# A nanobody against 6-carboxy-5,6,7,8-tetrahydropterin synthase

An aspartate on a helix marks this site on 6-carboxy-5,6,7,8-tetrahydropterin synthase from Cellvibrionales. The starting nanobody curls its CDR2 loop around that residue, while CDR1 and CDR3 reach toward the target's C-terminal end. All structures and binding changes here are computational predictions, not observations.

Target sequence: MSSLITIEVNKEDMKFSAAHFTIFSATERERLHGHNFRVSMSISSPANRNGLAFSYKILKDKMRALCDELDEYTLLPAQSQYLALKHEGDAIVAHFNGETLWFAKSDCKLLPIPNTTVEAFATYLLDRFLHDDDFVSRYDIAQVEMKVSSGPGQWGSCIWREASDI

Starting nanobody: QVQLVEYGGGSVQAGGYLRLSCVASGSTISNYAMGWYRQAPGKERELVASIGIFGYATYADSVKGRFTISRDNAKNTVYLQMNSLKPEDTAVYYCAAGKYPPSNYQYWGQGTQVTVSS

The predicted pose of the binder on its target:
Amino acid sequence: MSSLITIEVNKEDMKFSAAHFTIFSATERERLHGHNFRVSMSISSPANRNGLAFSYKILKDKMRALCDELDEYTLLPAQSQYLALKHEGDAIVAHFNGETLWFAKSDCKLLPIPNTTVEAFATYLLDRFLHDDDFVSRYDIAQVEMKVSSGPGQWGSCIWREASDI
Amino acid sequence: QVQLVEYGGGSVQAGGYLRLSCVASGSTISNYAMGWYRQAPGKERELVASIGIFGYATYADSVKGRFTISRDNAKNTVYLQMNSLKPEDTAVYYCAAGKYPPSNYQYWGQGTQVTVSS
């Protein structure tokens, strides 16, 4: 049996600048604000004679592309139970606790997540990485961890492990 | 290993709605990508919707905006909410599960008939 080996990719250009707000309850949310969110990824695969069968550049390029999709947007949680989102012409109209926010549609990305938190971003990015193509099965990857930070000392993370059938 | 059973099929008038469910047994679906396929008489089976382990969903163009896939891992169940149904949606609908890649589904249900009349 091959030992598992791990690659961690944590580069300064794996980031996205975005506006957001965390929702705490039906009546409490942050005000709209922004962060330079940073992204880190670790993957584990079985060792082979030459180590991993793909270059680190492939991982960096995939993660940069995902970060670019979020960069310079207001990110809104399409699955929030407290934030009602509605398309009205060229606007996204958000209702929260009797408040109404209007956004230009072109400035927004509606993400299929329940809240715009670092752990939800990590989960979203991980699910995209796993789902978007056959990279994971092609390189026999057994584990992926995605981490997102909104500032020093604060990370949200999500991990996927290949299921064991026996 | 994973066994899948579809429920909720039936007959409905155009413009109506149905909710399909896919109940899994033998293993938890929490580490599986899930999908709904359909096959109309005389046609190839086609992907309708897929959902990743953590809930990222994709849809065929023909159903976008009308169908919603969701998963409830605690109930070991995947759903397909079908709204604004059209006669063209008439088909046998199959639930599928696969580890990865999502397009390589290993486990399939027996199917449930959906019939949409005008």

Residues are numbered sequentially along each chain, without an antibody numbering scheme. The aspartate is the target's Asp127, and the backbone of binder residues 53 to 56 hydrogen bonds to it. Every replacement is in the binder, and each candidate is built on and compared with the running best, initially the starting nanobody.

## The binder's loops around the Asp127 helix

What follows from Phe54 to Ser together with Tyr56 to Gln? Phe54 lies against the target's Thr123, Leu126, Asp127, Cys158 and Trp160, and Tyr56 against its Tyr124, Asp127, Arg128 and His131. The predicted effect is strongly negative, and no reliable binding arrangement emerges. Exchanging both rings for smaller polar groups probably removes too much packing, though the two losses cannot be separated.

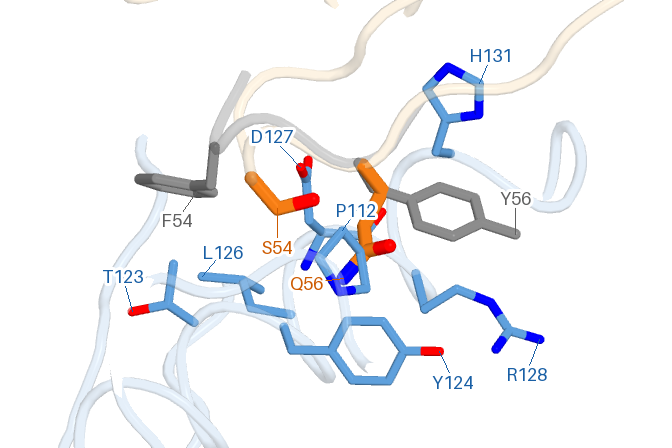
Phe54 to Ser and Tyr56 to Gln near the target's Thr123, Asp127 and His131, with old side chains gray, new ones orange and target residues blue. In every panel, a dashed line is a polar contact in that particular model; the text counts only contacts that most of the models share.

How does Tyr56 to Trp fare alongside Tyr100 to Met? Tyr56 covers the target helix around Arg128, while Tyr100, in CDR3, rests on the target's Trp160. This candidate ranks far lower and has no dependable placement. Tryptophan may fit the helix poorly, or methionine may be a poor substitute for a flat ring.

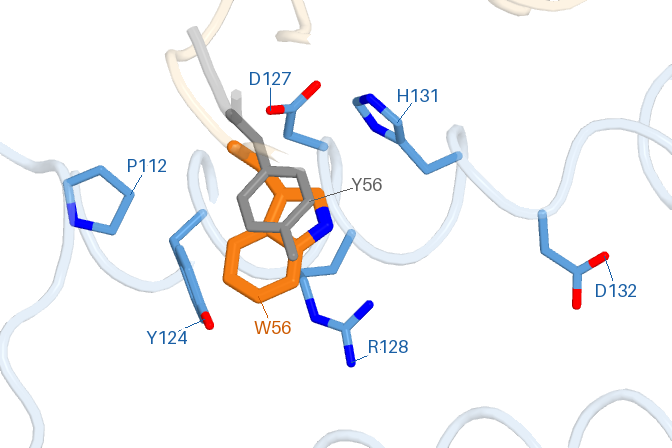
Tyr56 to Trp beside the target's Tyr124, Arg128 and His131.

What about Phe54 to Leu alone? The phenylalanine sits between the target's helix and the strand bearing Cys158 and Trp160. Leucine is predicted to weaken binding greatly, leaving the nanobody's position uncertain. Since it too is hydrophobic, the ring's size or flat shape seems to matter.

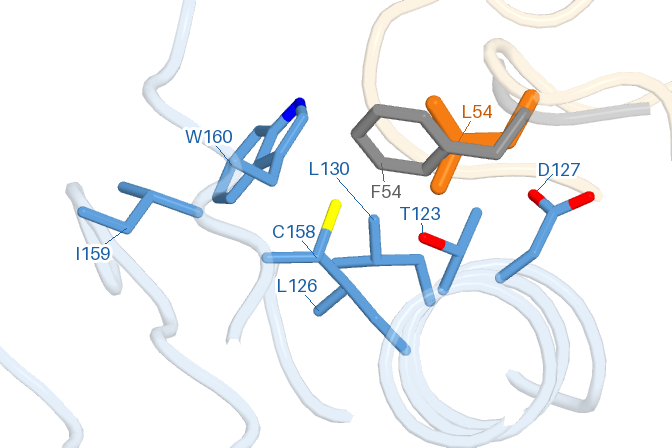
Phe54 to Leu among the target's Leu126, Cys158 and Trp160.

What happens in CDR3 with Lys99 to Tyr and Pro102 to His? Lys99 touches the target's Ala163 and forms a salt bridge with its Asp165, while Pro102 leans on its His131. The pair is computed to be unfavorable. Tyr99 still touches Ala163, and His102 keeps the His131 contact and adds a hydrogen bond to its backbone. The binder's Tyr100 also reaches the target's Val136 and Ile141, and its Ser103 bonds to the target's Ser137. Losing the salt bridge, or proline's rigidity, may outweigh these gains.

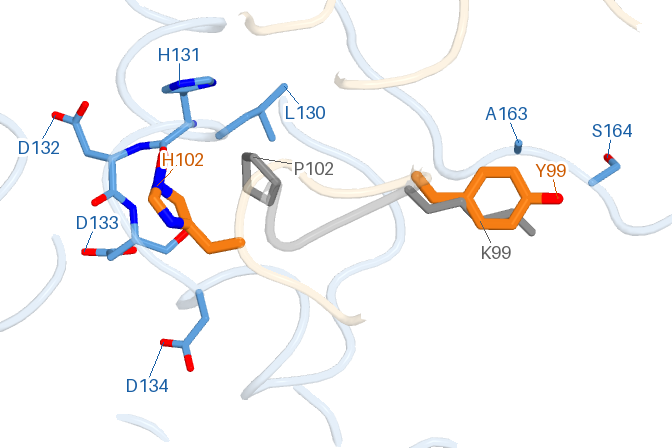
Lys99 to Tyr and Pro102 to His near the target's His131 and Ala163.

## The CDR2 turn

How does the turn respond to Ile53 to Lys with Gly55 to Val? Both old residues bond to the target's Asp127 through their backbones, and Ile53 also touches its Trp160. The combination is predicted to be very harmful, with no convincing complex. Lysine may put a charge against nonpolar surface, and branched valine may strain the turn.

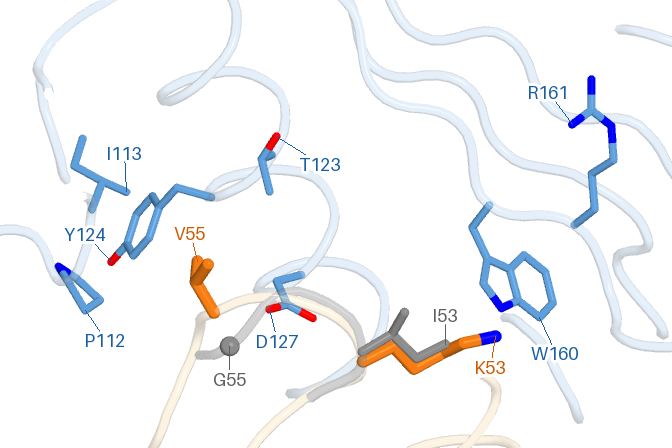
Ile53 to Lys and Gly55 to Val around the target's Asp127 and Trp160.

And Gly55 to Lys by itself? The glycine's only contact is its backbone hydrogen bond to the target's Asp127. The candidate ranks lower. Lys55 keeps that bond and adds nothing, so the contacts do not explain the drop. Perhaps giving up glycine's flexibility has a cost that this side chain does not repay.

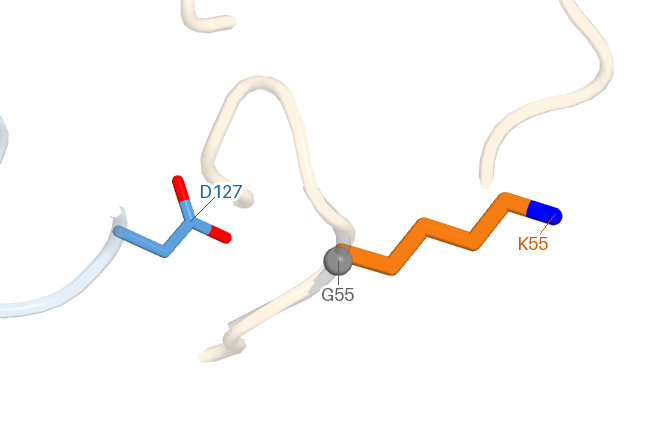
Gly55 to Lys next to the target's Asp127.

What does Phe54 to Ile do? The old ring spans the target surface from Thr123 and Leu126 to Trp160. The replacement is computed to be highly unfavorable, and the nanobody finds no clear seat. Like leucine, isoleucine probably cannot cover this patch as an aromatic ring does.

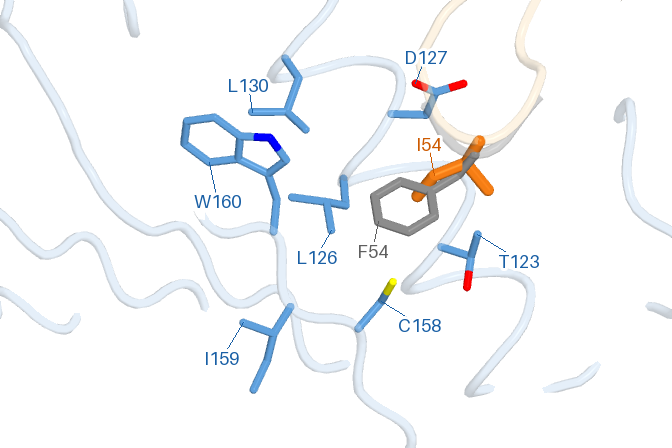
Phe54 to Ile facing the target's Thr123, Leu126 and Trp160.

What does Phe54 to Trp do at the same spot? Here again the outgoing ring touches the target's helix, Cys158 and Trp160. The predicted effect is positive, and this candidate becomes the running best. Trp54 keeps the same partners and the backbone bond to Asp127, and the binder's Thr58 now meets the target's His131. The broader ring likely covers the patch more fully.

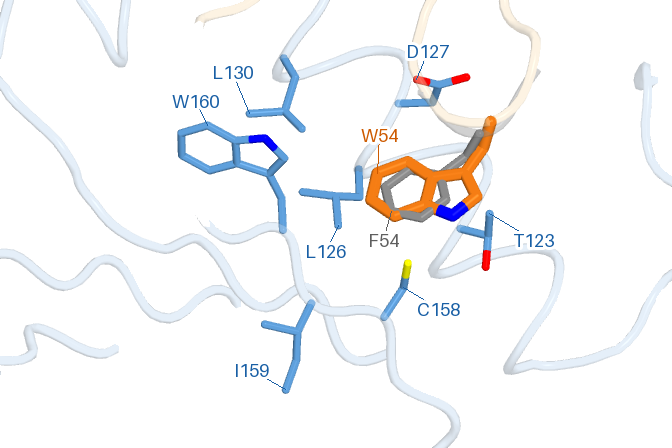
Phe54 to Trp facing the target's Thr123, Leu126 and Trp160.

What comes of Gly52 to Gln? This glycine only grazes the target's Asp127 and His131. Glutamine is predicted to weaken binding sharply, and no trustworthy arrangement is found. There may be little room for a long side chain here, or the loop's shape may depend on glycine.

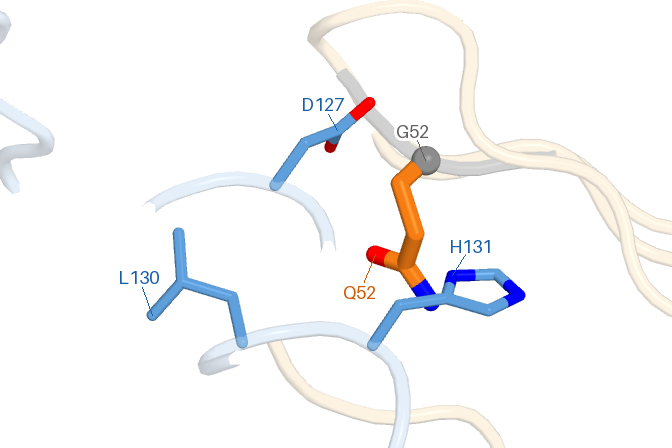
Gly52 to Gln near the target's Asp127, Leu130 and His131.

## The surface around Leu130 and His131

Where does Trp54 to Val with Pro101 to Arg rank? Trp54 occupies the target patch by Leu126 and Trp160, and Pro101 rests on the target's Leu130. It ranks far lower, without a settled placement. Valine fits the pattern of non-aromatic residues faring poorly at 54, although arginine beside a leucine could contribute.

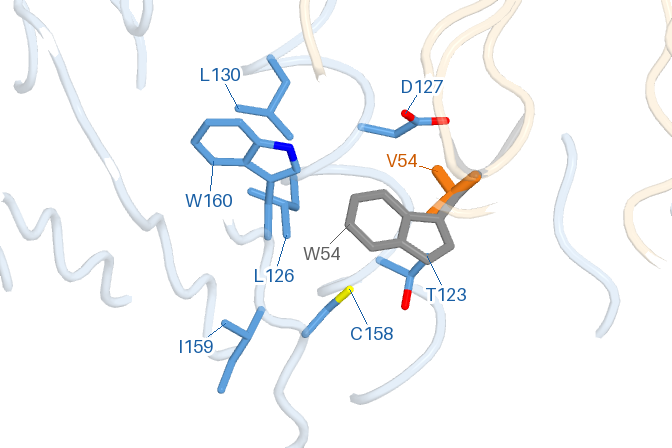
Trp54 to Val amid the target's Leu126, Leu130 and Trp160.

What is the effect of Pro101 to Trp alone? The proline's partner is the target's Leu130. The replacement is predicted to be harmful. Trp101 lies against the target's His131 instead, the binder's Thr58 loses its hold on that histidine, and Trp54 picks up Leu130. The bulky ring seems to rearrange existing packing more than add to it.

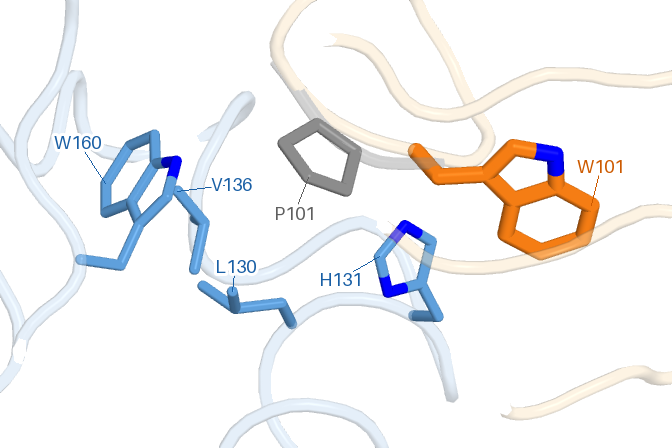
Pro101 to Trp by the target's Leu130 and His131.

How do Ile51 to Gln and Tyr56 to Glu fare together? Ile51 just brushes the target's His131, while Tyr56 lies along its Asp127, Arg128 and His131 and now hydrogen bonds to Arg128. The predicted effect is heavily negative, and the complex is poorly defined. Glutamate removes a ring and brings negative charge near Asp127, while glutamine may disturb the base of the loop.

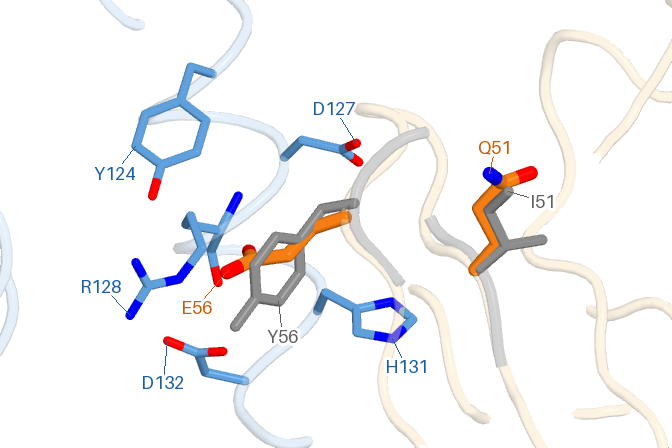
Ile51 to Gln and Tyr56 to Glu near the target's Asp127, Arg128 and His131.

What of Lys99 to Leu with Tyr100 to Val? Lys99 touches the target's Ala163 and pairs with its Asp165. Tyr100 now contacts the target's Ser137, Trp160 and Glu162, hydrogen bonding to the last. The candidate is computed to be unfavorable. Leu99 has no lasting partner, Val100 scarcely reaches the target's Val136, and the binder's Thr58 leaves His131. These shorter nonpolar side chains apparently replace neither the charge nor the ring.

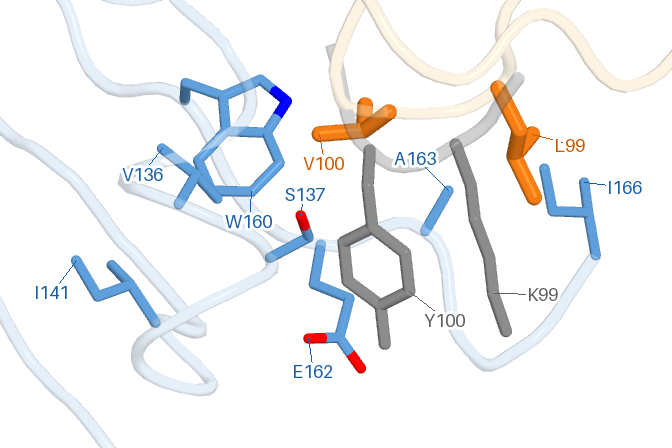
Lys99 to Leu and Tyr100 to Val near the target's Val136, Trp160 and Glu162.

What results when Tyr56 to Gln is paired with Pro102 to His? Tyr56 holds the target helix at Asp127, Arg128 and His131, and Pro102 touches the target's His131 and Asp133. The pair is predicted to be severely harmful, yielding no credible binding geometry. His102 appeared earlier in a candidate with a milder loss, which casts suspicion on removing the tyrosine without proving it.

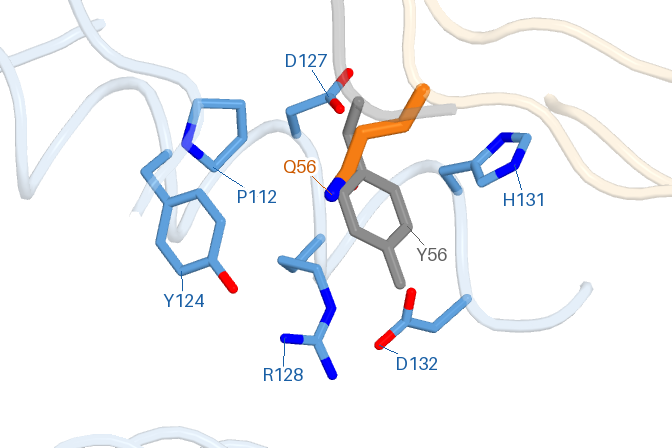
Tyr56 to Gln alongside the target's Asp127, Arg128 and His131.

## The helix and the acidic loops

What happens with Ile53 to Phe and Pro101 to Asn? Ile53 now contributes only its backbone bond to the target's Asp127, and Pro101 sits on the target's Leu130. The pair is predicted to strengthen binding greatly, and both replacements enter the running best. Phe53 keeps the backbone bond and packs against Leu130 and Trp160. Asn101 bonds to the backbone of the target's Asp133 and touches its Asp134, while the binder's Asn31 regains the target's Ala163. A ring on the nonpolar patch and an amide by the acidic loop both make chemical sense, but neither can be credited alone.

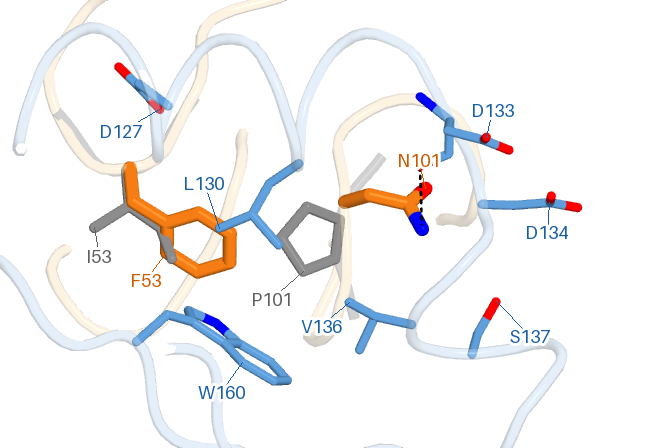
Ile53 to Phe and Pro101 to Asn with the target's Leu130, Asp133, Asp134 and Trp160.

How does Lys99 to Leu behave on its own? The lysine's one interaction at this point is its salt bridge to the target's Asp165. The candidate ranks much lower, and its placement becomes unreliable. This suggests that the charge pair helps anchor CDR3. The loss exceeds that of the earlier Leu99 candidate, so the surrounding sequence probably matters too.

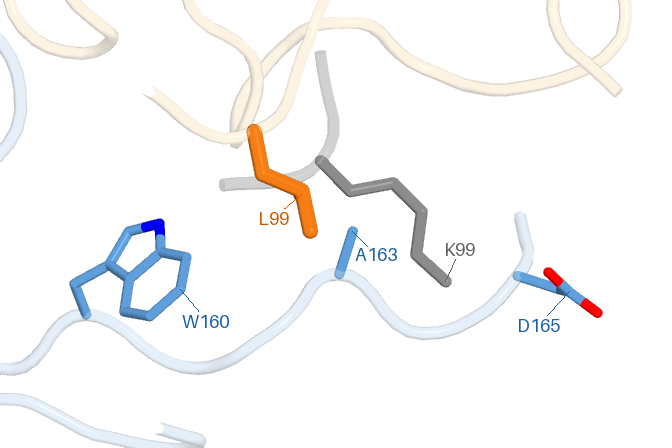
Lys99 to Leu near the target's Ala163 and Asp165.

What do Gly55 to Arg and Tyr100 to Phe bring? Gly55 offers its backbone to the target's Asp127. Tyr100 touches the target's Val136, Ser137, Trp160 and Glu162, and hydrogen bonds to that glutamate. The combination is computed to be favorable, and both are carried into the running best.

The nanobody shifts on the target. Arg55 keeps the backbone bond, hydrogen bonds to the target's Gln79 and lies against its Pro112 and Pro114, contacts that lysine never made. Phe100 nestles among the target's Leu130, Val136 and Trp160, bonding backbone to backbone with its Asp132 and Asp133. The binder's Phe53 trades Trp160 for Thr123, Trp54 leaves Leu126 and Cys158, and Asn31 bonds to the target's Trp160 and Arg161. Dropping the hydroxyl may let the ring settle into nonpolar surroundings, though either replacement could drive the shift.

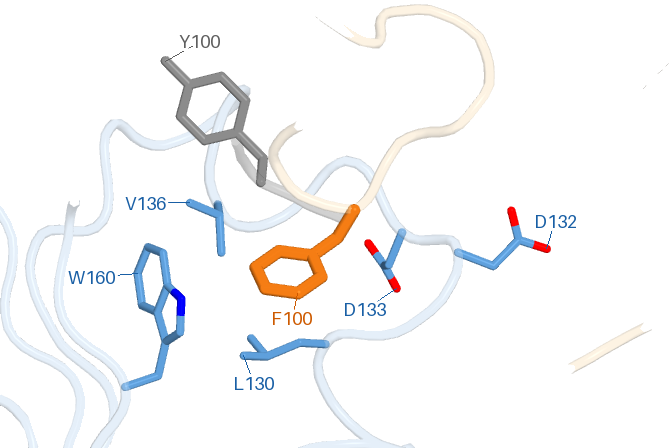
Tyr100 to Phe among the target's Leu130, Val136 and Trp160.

What is the result of Tyr56 to Lys with Asn101 to Lys? Tyr56 still lines the target's Asp127, Arg128 and His131, and Asn101 touches its Asp134. The predicted effect is strongly negative, with no well-defined complex. Nearby aspartates do not guarantee that lysines will fit, and the lost ring or repulsion from Arg128 may be responsible.

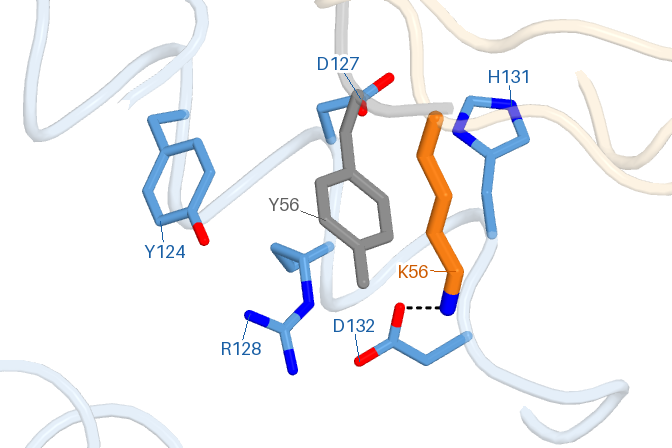
Tyr56 to Lys beside the target's Asp127, Arg128 and His131.

## The whole interface

The best design overall carries Ile53 to Phe, Phe54 to Trp, Gly55 to Arg, Tyr100 to Phe and Pro101 to Asn. It ranks far higher than the starting nanobody, and its interface is predicted with confidence.

Final nanobody: QVQLVEYGGGSVQAGGYLRLSCVASGSTISNYAMGWYRQAPGKERELVASIGFWRYATYADSVKGRFTISRDNAKNTVYLQMNSLKPEDTAVYYCAAGKFNPSNYQYWGQGTQVTVSS

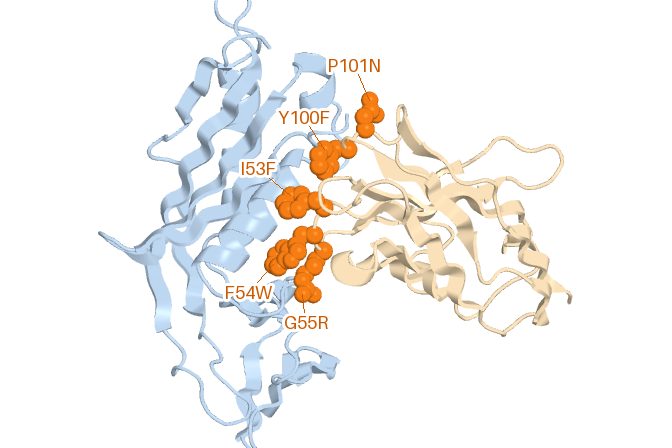
The final complex, with the target pale blue, the binder pale orange and side chains that differ from the start as orange spheres.

The predictions favor a CDR2 whose backbone at 53 to 56 grips the target's Asp127, with aromatic side chains spreading over the helix. Phe53 ends up on the target's Thr123, Leu126, Leu130 and Cys158, and Trp54 on its Ile113, Pro114, Ala120, Thr123 and Tyr124. Tyrosine appears to suit 56, although it was only ever replaced alongside another residue.

In CDR3, they favor a positive charge at 99, which in the final design pairs with the target's Glu162. A nonpolar ring at 100 against the target's Leu130, Val136 and Trp160, a small polar residue at 101 by its Asp134, and arginine at 55 reaching its Gln79 are each supported only as half of a pair.

The predictions argue against aliphatic residues at 54, a long side chain at 52, lysine at 55, tryptophan at 101 and an uncharged residue at 99.